Researcher: The target is the GTPase RsgA from Roseobacteraceae: MTRDYSNFLLQPARDAGTHANLSPLQALGWHPFFAQQISVDELTATPPVRVVEVHRNGLHVLGENVDAMLPPRPNVTVGDWLMLDSSHPRSSRVLERTSLIKRRAPGTDRQEQLIAANIDTAFIVTSCNQDFKVARLERYAALAFEAGITPVIVLTKTDLVMDAQSYIDAARSVIHGQEIGQLWSRALDV

The starting minibinder is: MRFLFEKILEALAKLVKPGDVEPAVIFFGDKIFVVEFPRKRSRRRFRVRRIDDDGKFIVLRNLRS

Predicted starting complex, target first:
Amino acid sequence: MTRDYSNFLLQPARDAGTHANLSPLQALGWHPFFAQQISVDELTATPPVRVVEVHRNGLHVLGENVDAMLPPRPNVTVGDWLMLDSSHPRSSRVLERTSLIKRRAPGTDRQEQLIAANIDTAFIVTSCNQDFKVARLERYAALAFEAGITPVIVLTKTDLVMDAQSYIDAARSVIHGQEIGQLWSRALDV
Amino acid sequence: MRFLFEKILEALAKLVKPGDVEPAVIFFGDKIFVVEFPRKRSRRRFRVRRIDDDGKFIVLRNLRS
Repeated sequence: MTRDYSNFLLQPARDAGTHANLSPLQALGWHPFFAQQISVDELTATPPVRVVEVHRNGLHVLGENVDAMLPPRPNVTVGDWLMLDSSHPRSSRVLERTSLIKRRAPGTDRQEQLIAANIDTAFIVTSCNQDFKVARLERYAALAFEAGITPVIVLTKTDLVMDAQSYIDAARSVIHGQEIGQLWSRALDV
Repeated sequence: MRFLFEKILEALAKLVKPGDVEPAVIFFGDKIFVVEFPRKRSRRRFRVRRIDDDGKFIVLRNLRS
């Protein structure tokens, strides 16, 4: 379900299964990796919720029939699943992650910043002009690789240059050099 | 700059399965965005958040397709 962003220039609509029949949790990204971590009794007593936003004053979470703000919590980020304990929200269990994107904070602060968890899609977007920098693409591709996801490189403004192919070839070399196994790229005429 | 980013979001939304609510990370220039694509096809609103230099989320306005 997480591989719909292939290296094709045009991706035809995949069978999304029965997306009109998706449960509210499935629509938020719930799937067997998370379901296998919980018992049936936990589903009722402490329903699962997904963090959709992190503020300095709290976490915005969504679940089946849940739309709530929880107290702030360290080491939790956008995309995390929590088993919500309404009586003790800070004790809500954080489910094991499929992926975690993080980086070291800029400046003199050496703490790692958690960017997002349980993300299937990372787009690395750059224009086919002087803003195209292989080193930046390599850095972002490495971050995606470390997070356990295959990135999609998106080239924009391909219609404004005479030789878009040289940019495509350079982007392809970034993915190949990372030993990812397949080229994930998309050219957009925006 | 904002007009270009909105066009990029529209194009990326075509790569996301219809009906799924799933956050995506976008690396664009030196910036990192976390984007929640629309849950229902009748509304084309993106929820866009940018990570600032201190690692905090900045909520950008909902953008139309």

Modeller: Every structure and effect here is a computer prediction, with no lab measurement behind it.

Researcher: Take binder edits Val16 to Met, Ile26 to Leu, Phe28 to Tyr and Ile32 to Glu. Ile26 touches target Phe123, Phe28 meets Val125, and Ile32 meets Arg103 and Ile115. Does predicted affinity move up or down?

Modeller: Neither direction, it seems, so the start remains the parent. Glu32 forms a salt bridge with target Arg103 and a hydrogen bond to Tyr140, but binder Gly29 loses its own bond to Tyr140. Gains and losses may cancel.

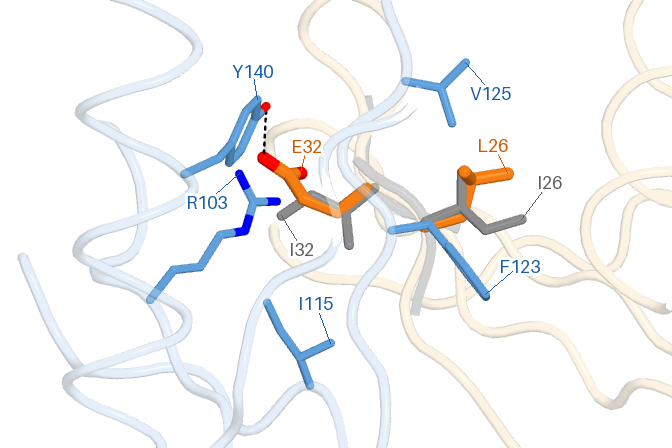
Ile32 to Glu and Ile26 to Leu, old side chains gray and new orange, with target Arg103, Phe123 and Tyr140 in blue. Each close-up shows one of several predicted models, with close polar atoms joined by dashes; only those that persist from model to model count as bonds in the text.

Researcher: How would you label Val25 to Tyr, Phe27 to Tyr, Asp52 to Glu and Asp54 to Gln: gain, loss or neutral? Val25 and Phe27 pair backbones with the target's Thr121 to Val125 strand, and Asp52's backbone bonds to target Arg103.

Modeller: A large predicted loss, with no reliable binding mode. Val25 normally fits against target Ile101 and Ile119, and Phe27 against Ile124 and Tyr140. Larger, more polar side chains may not fit there.

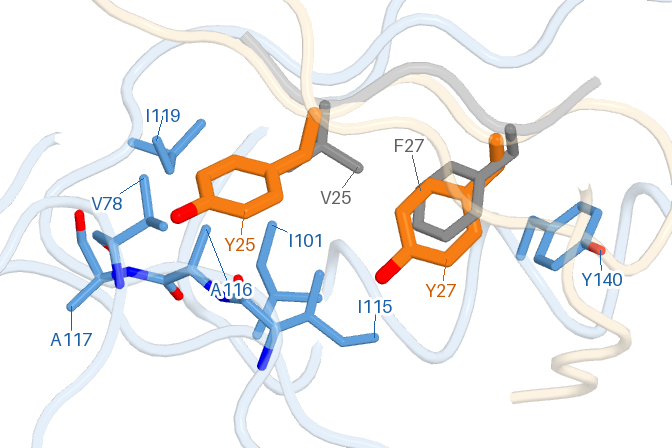
Phe27 to Tyr and Val25 to Tyr, overlaid on the parent's pose, with target Ile101, Ile119 and Tyr140.

Researcher: If I introduce Leu12 to Phe, Pro18 to Met, Ala24 to Ser and Asp53 to Asn, does binding go down? Leu12 and Ala24 both touch target Phe123, and Asp53's backbone bonds to Gln113.

Modeller: Yes, predicted binding drops sharply, and the placement becomes uncertain. Extra bulk at 12 or a hydroxyl at 24 could disturb the nonpolar cluster around target Phe123.

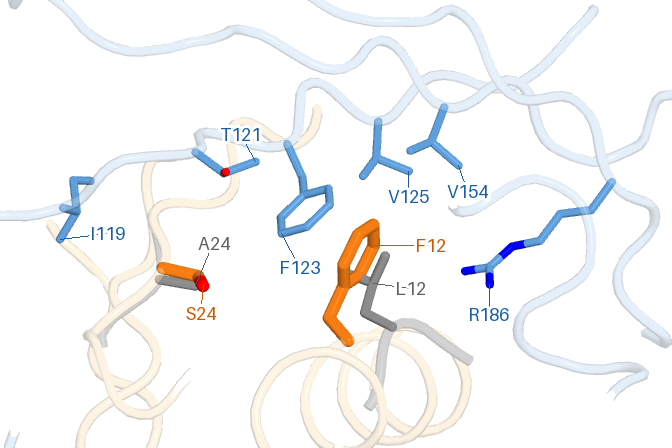
Leu12 to Phe and Ala24 to Ser, with target Thr121, Phe123 and Val154.

Researcher: Which way do Leu4 to Ile, Phe27 to Tyr, Arg47 to Lys and Asp53 to Glu push affinity? Leu4 rests on target Lys157, and Arg47 has no lasting contact.

Modeller: Far down in the prediction, without a dependable pose. These edits look conservative, but Tyr27 recurs, so I suspect its hydroxyl is unwelcome near target Ile124.

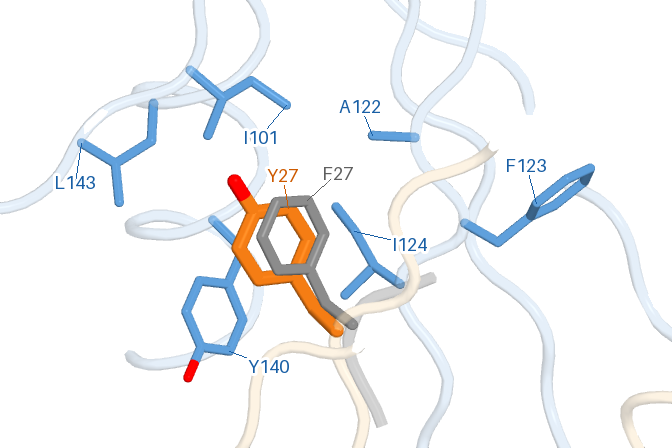
Phe27 to Tyr, with target Ile124, Tyr140 and Leu143.

Researcher: Gain, loss or neutral for Leu4 to Gln, Lys7 to Arg, Glu36 to Thr and Asp53 to Arg? Lys7 lies against target Val190, and Glu36 grazes Val52.

Modeller: Predicted neutral, so the parent stays. The binder shifts, and Arg7 pairs with target Asp189, while binder Leu15 leaves target Phe123 and Arg53 lacks the bond to Gln113. Position 53 apparently tolerates even a charge reversal.

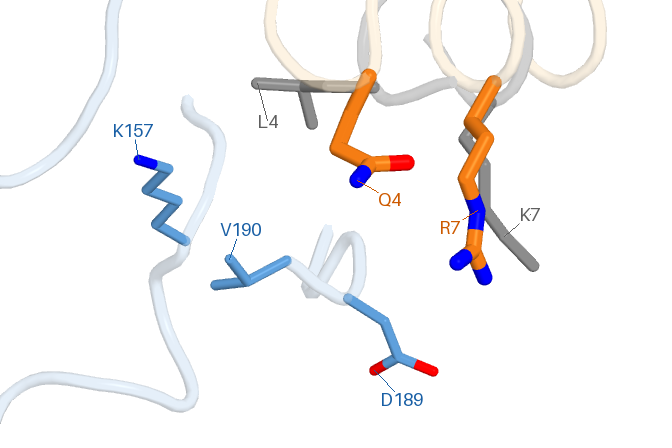
Lys7 to Arg and Leu4 to Gln, with target Lys157, Asp189 and Val190.

Researcher: Does binding fall with Pro23 to Gln alone? That proline sits early in the binder's first strand, against target Arg50 and Ile119.

Modeller: No, predicted binding goes up, and this becomes the parent. Gln23 keeps the contact with target Ile119. Unlike proline, it has a backbone NH and a polar side chain, which may suit pairing at a strand's end. Its contacts here don't settle the reason.

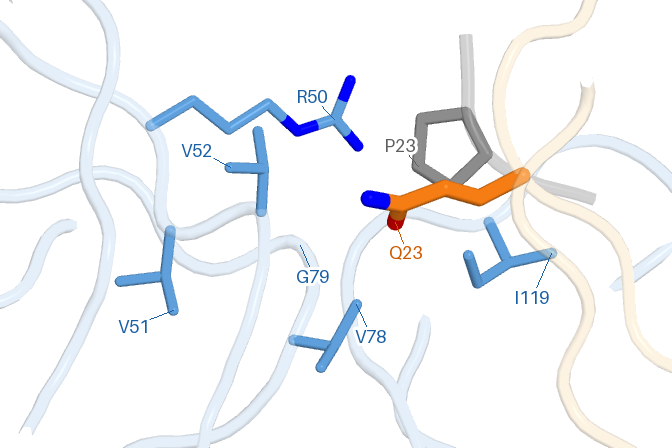
Pro23 to Gln, with target Arg50 and Ile119.

Researcher: What's your view of Ala11 to Leu, Asp30 to Gly, Arg47 to Asn and Lys56 to Leu, up or down? Ala11 touches target Leu183, and Asp30 forms a salt bridge with Arg136.

Modeller: Down, by the prediction, so we keep the parent. Leu11 reaches target Arg186 and Leu188, but the salt bridge disappears, as does binder Gly29's bond to target Tyr140. Loosening that loop plausibly costs more than the leucine adds.

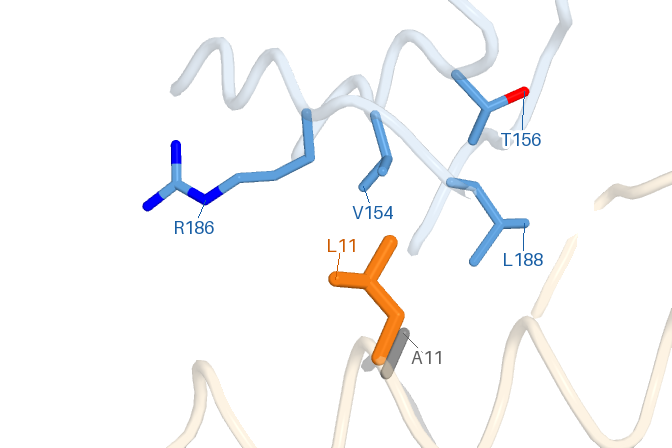
Ala11 to Leu, the old binder overlaid on the new pose, with target Arg186 and Leu188.

Researcher: How do you label Lys17 to Pro, Arg45 to Tyr, Arg49 to Leu and Lys56 to Thr? Only Arg49 has a steady contact, with target Glu53.

Modeller: A predicted gain, and all four carry forward. Leu49 lies against target Glu53 and Val78, and Thr56 hydrogen-bonds to target Arg56. Nonpolar cover for the valine and less positive charge near the arginine may help, though no edit is isolated.

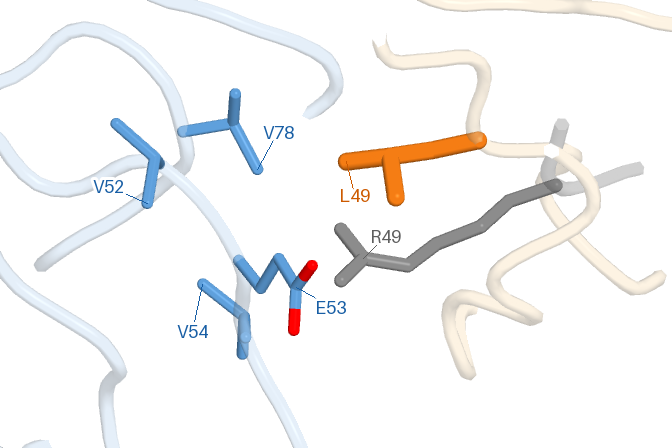
Arg49 to Leu, with target Glu53 and Val78.

Researcher: With Leu15 to Tyr, Val34 to Pro, Ile51 to Leu and Asp54 to Asn, does binding drop? Leu15 grazes target Phe8, Val34 touches Ala116, Ile51 touches Ile115, and Asp54 pairs with Arg56.

Modeller: Yes, steeply in the prediction, leaving no trustworthy pose. Proline removes a backbone NH and could break the binder's second strand, while Asn54 gives up the charge for that salt bridge.

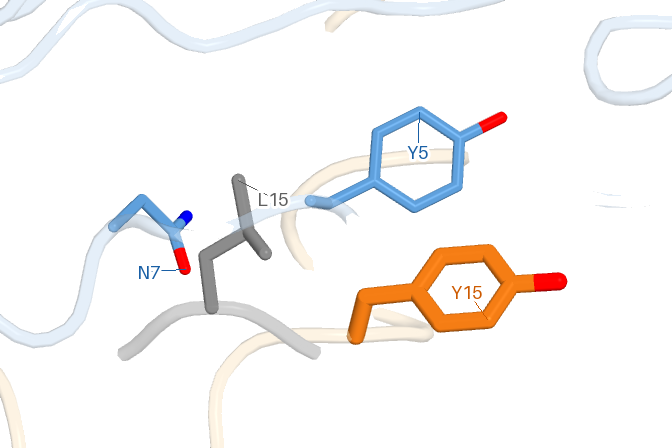
Leu15 to Tyr, overlaid on the parent's pose, with target Tyr5 and Asn7.

Researcher: Does Pro18 to Glu push affinity up or down? This loop residue only brushes target His19.

Modeller: Neither, as modelled, and the parent is unchanged. Glu18 finds no steady partner, so the position probably contributes little.

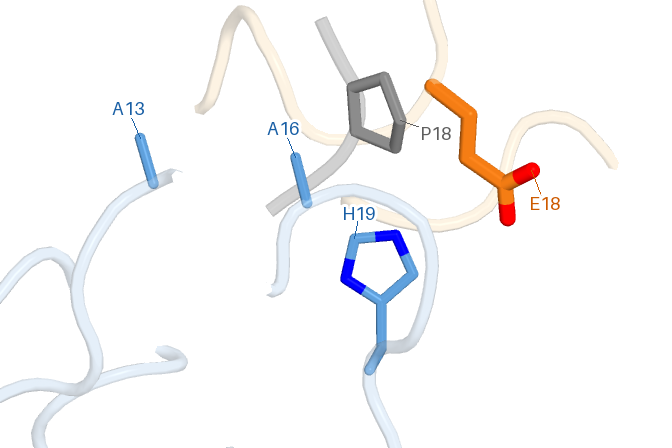
Pro18 to Glu, with target Ala13, Ala16 and His19.

Researcher: Gain, loss or neutral for Pro18 to Phe, Lys40 to Tyr, Arg47 to Phe and Leu49 to Pro? Arg47 now has a salt bridge to target Glu53, and Leu49 covers Val78.

Modeller: A large predicted loss. Phe47 and Pro49 both touch target Val78, but the salt bridge goes, the binder shifts, and Asp52 and Asp53 lose their backbone bonds to target Arg103 and Gln113. Proline may distort the strand leading to them.

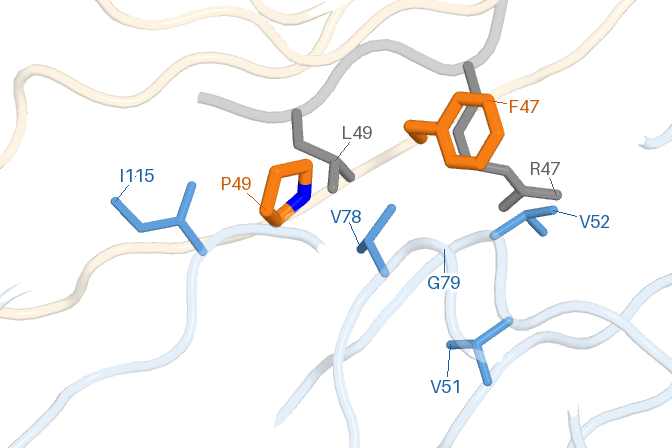
Arg47 to Phe and Leu49 to Pro, the old binder overlaid on the new pose, with target Val52 and Val78.

Researcher: Do Gln23 to Met, Val25 to His, Phe37 to Val and Asp52 to Thr lower binding? Gln23 now hydrogen-bonds to target Arg50 and Asp120, and Phe37 touches Phe123.

Modeller: Yes, predicted binding falls heavily, with no settled placement. Methionine cannot replace glutamine's side-chain bond, and His25, like Tyr25, puts a polar ring where valine met target isoleucines. Either might contribute.

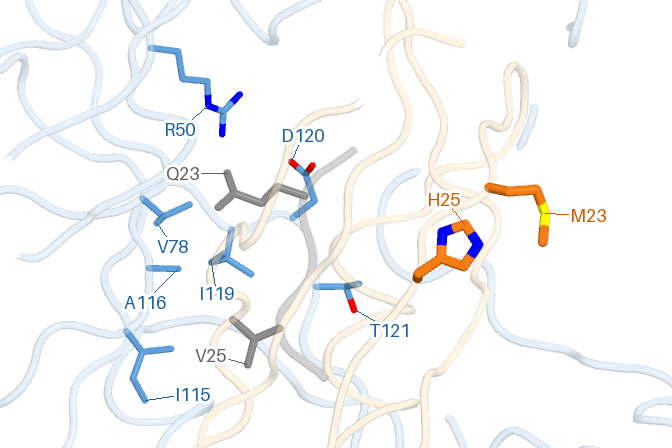
Gln23 to Met and Val25 to His, overlaid on the parent's pose, with target Arg50, Ile119 and Asp120.

Researcher: Up or down for Val21 to Ile, Phe27 to Arg, Asp52 to Tyr and Phe57 to Asn? Phe27 meets target Ile124, Tyr140 and Leu143, and Phe57 meets Val54, Val78 and Ile115.

Modeller: Far down, the prediction says, and the pose is unresolved. Both phenylalanines occupy hydrophobic sites, where burying a charge or an amide is probably costly.

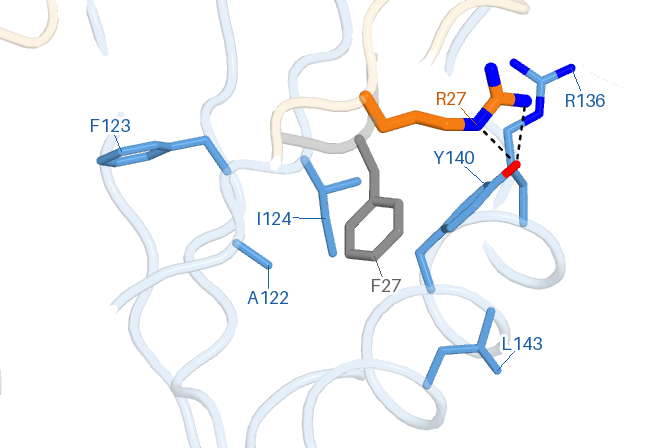
Phe27 to Arg, with target Ile124, Tyr140 and Leu143.

Researcher: Your label for Lys14 to His, Phe27 to Tyr, Asp53 to Phe and Phe57 to Tyr? Lys14 has no regular partner, and Asp53 touches target Pro106 and Gln113.

Modeller: A large predicted loss, with no credible pose. Every Tyr27 design has fared this way, suggesting that even a hydroxyl is too much there, though other edits always accompany it.

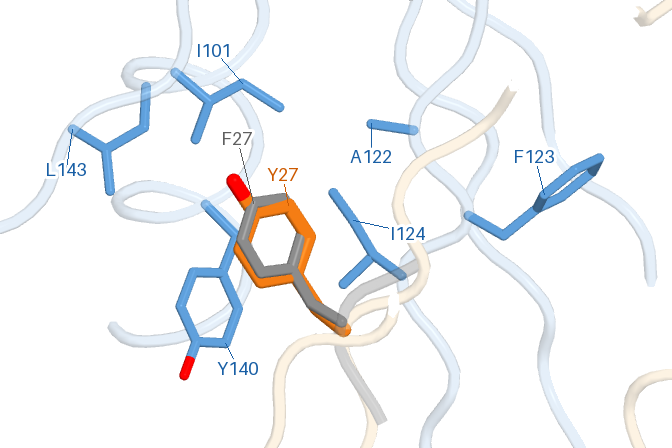
Phe27 to Tyr, with target Ile101, Ile124, Tyr140 and Leu143.

Researcher: If I introduce Lys7 to Arg, Lys14 to Glu, Val21 to Pro and Ile51 to Leu, does binding go down? Lys7 pairs with target Asp189, Val21 skims Asp120, and Ile51 touches Ile115.

Modeller: No, predicted binding rises, and all four are kept. Arg7 lies on target Leu188, Pro21 on Leu28, and Leu51 on Arg103 and Ile115. Binder Leu15 also returns to target Phe123. Broader packing may explain it, but Arg7 appeared in a neutral design and Leu51 in a much poorer one, so I can't credit a single edit.

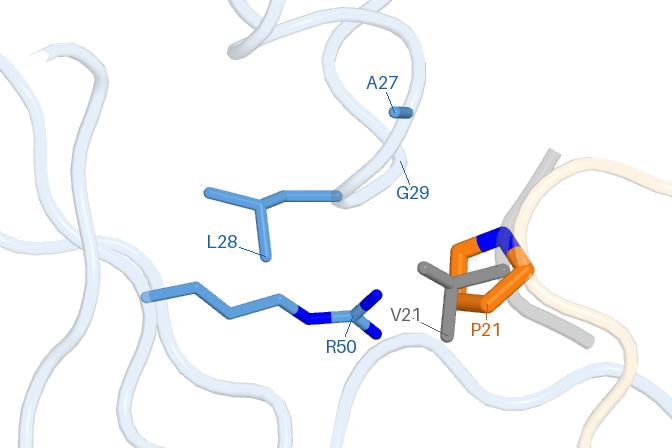
Val21 to Pro, with target Ala27, Leu28 and Gly29.

Researcher: Which design is best overall?

Modeller: That one, predicted to bind far better than the start, with a confidently modelled interface: MRFLFERILEALAELVPPGDPEQAVIFFGDKIFVVEFPRKRSRRYFRVLRLDDDGTFIVLRNLRS

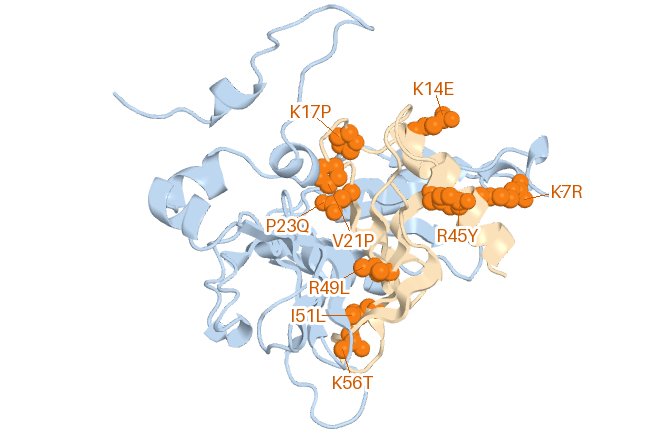
The final complex, target pale blue and binder pale orange, with side chains that differ from the start as orange spheres.

Researcher: What does this target want from a binder?

Modeller: The predictions favor a binder strand paired with target Thr121 to Val125, carrying a compact nonpolar Val25 and an unsubstituted ring at Phe27. Binder Leu12, Leu15, Ala24 and Ile26 cluster on target Phe123, while Leu49, Leu51 and Phe57 cover the hydrophobic patch at target Val78 and Ile115.

Around that core, they favor polar partners: binder Gln23 for target Arg50, Asp30 for Arg136, Arg47 for Glu53, and Asp52 and Asp54 for Arg56. They argue against polar or bulkier groups at binder 25 and 27, polar groups at 57, replacing Asp52, and proline within strands, although it is accommodated in the loop at 17 and 21. Only Gln23's benefit comes from a lone edit, and the rest is inferred from contacts and combinations.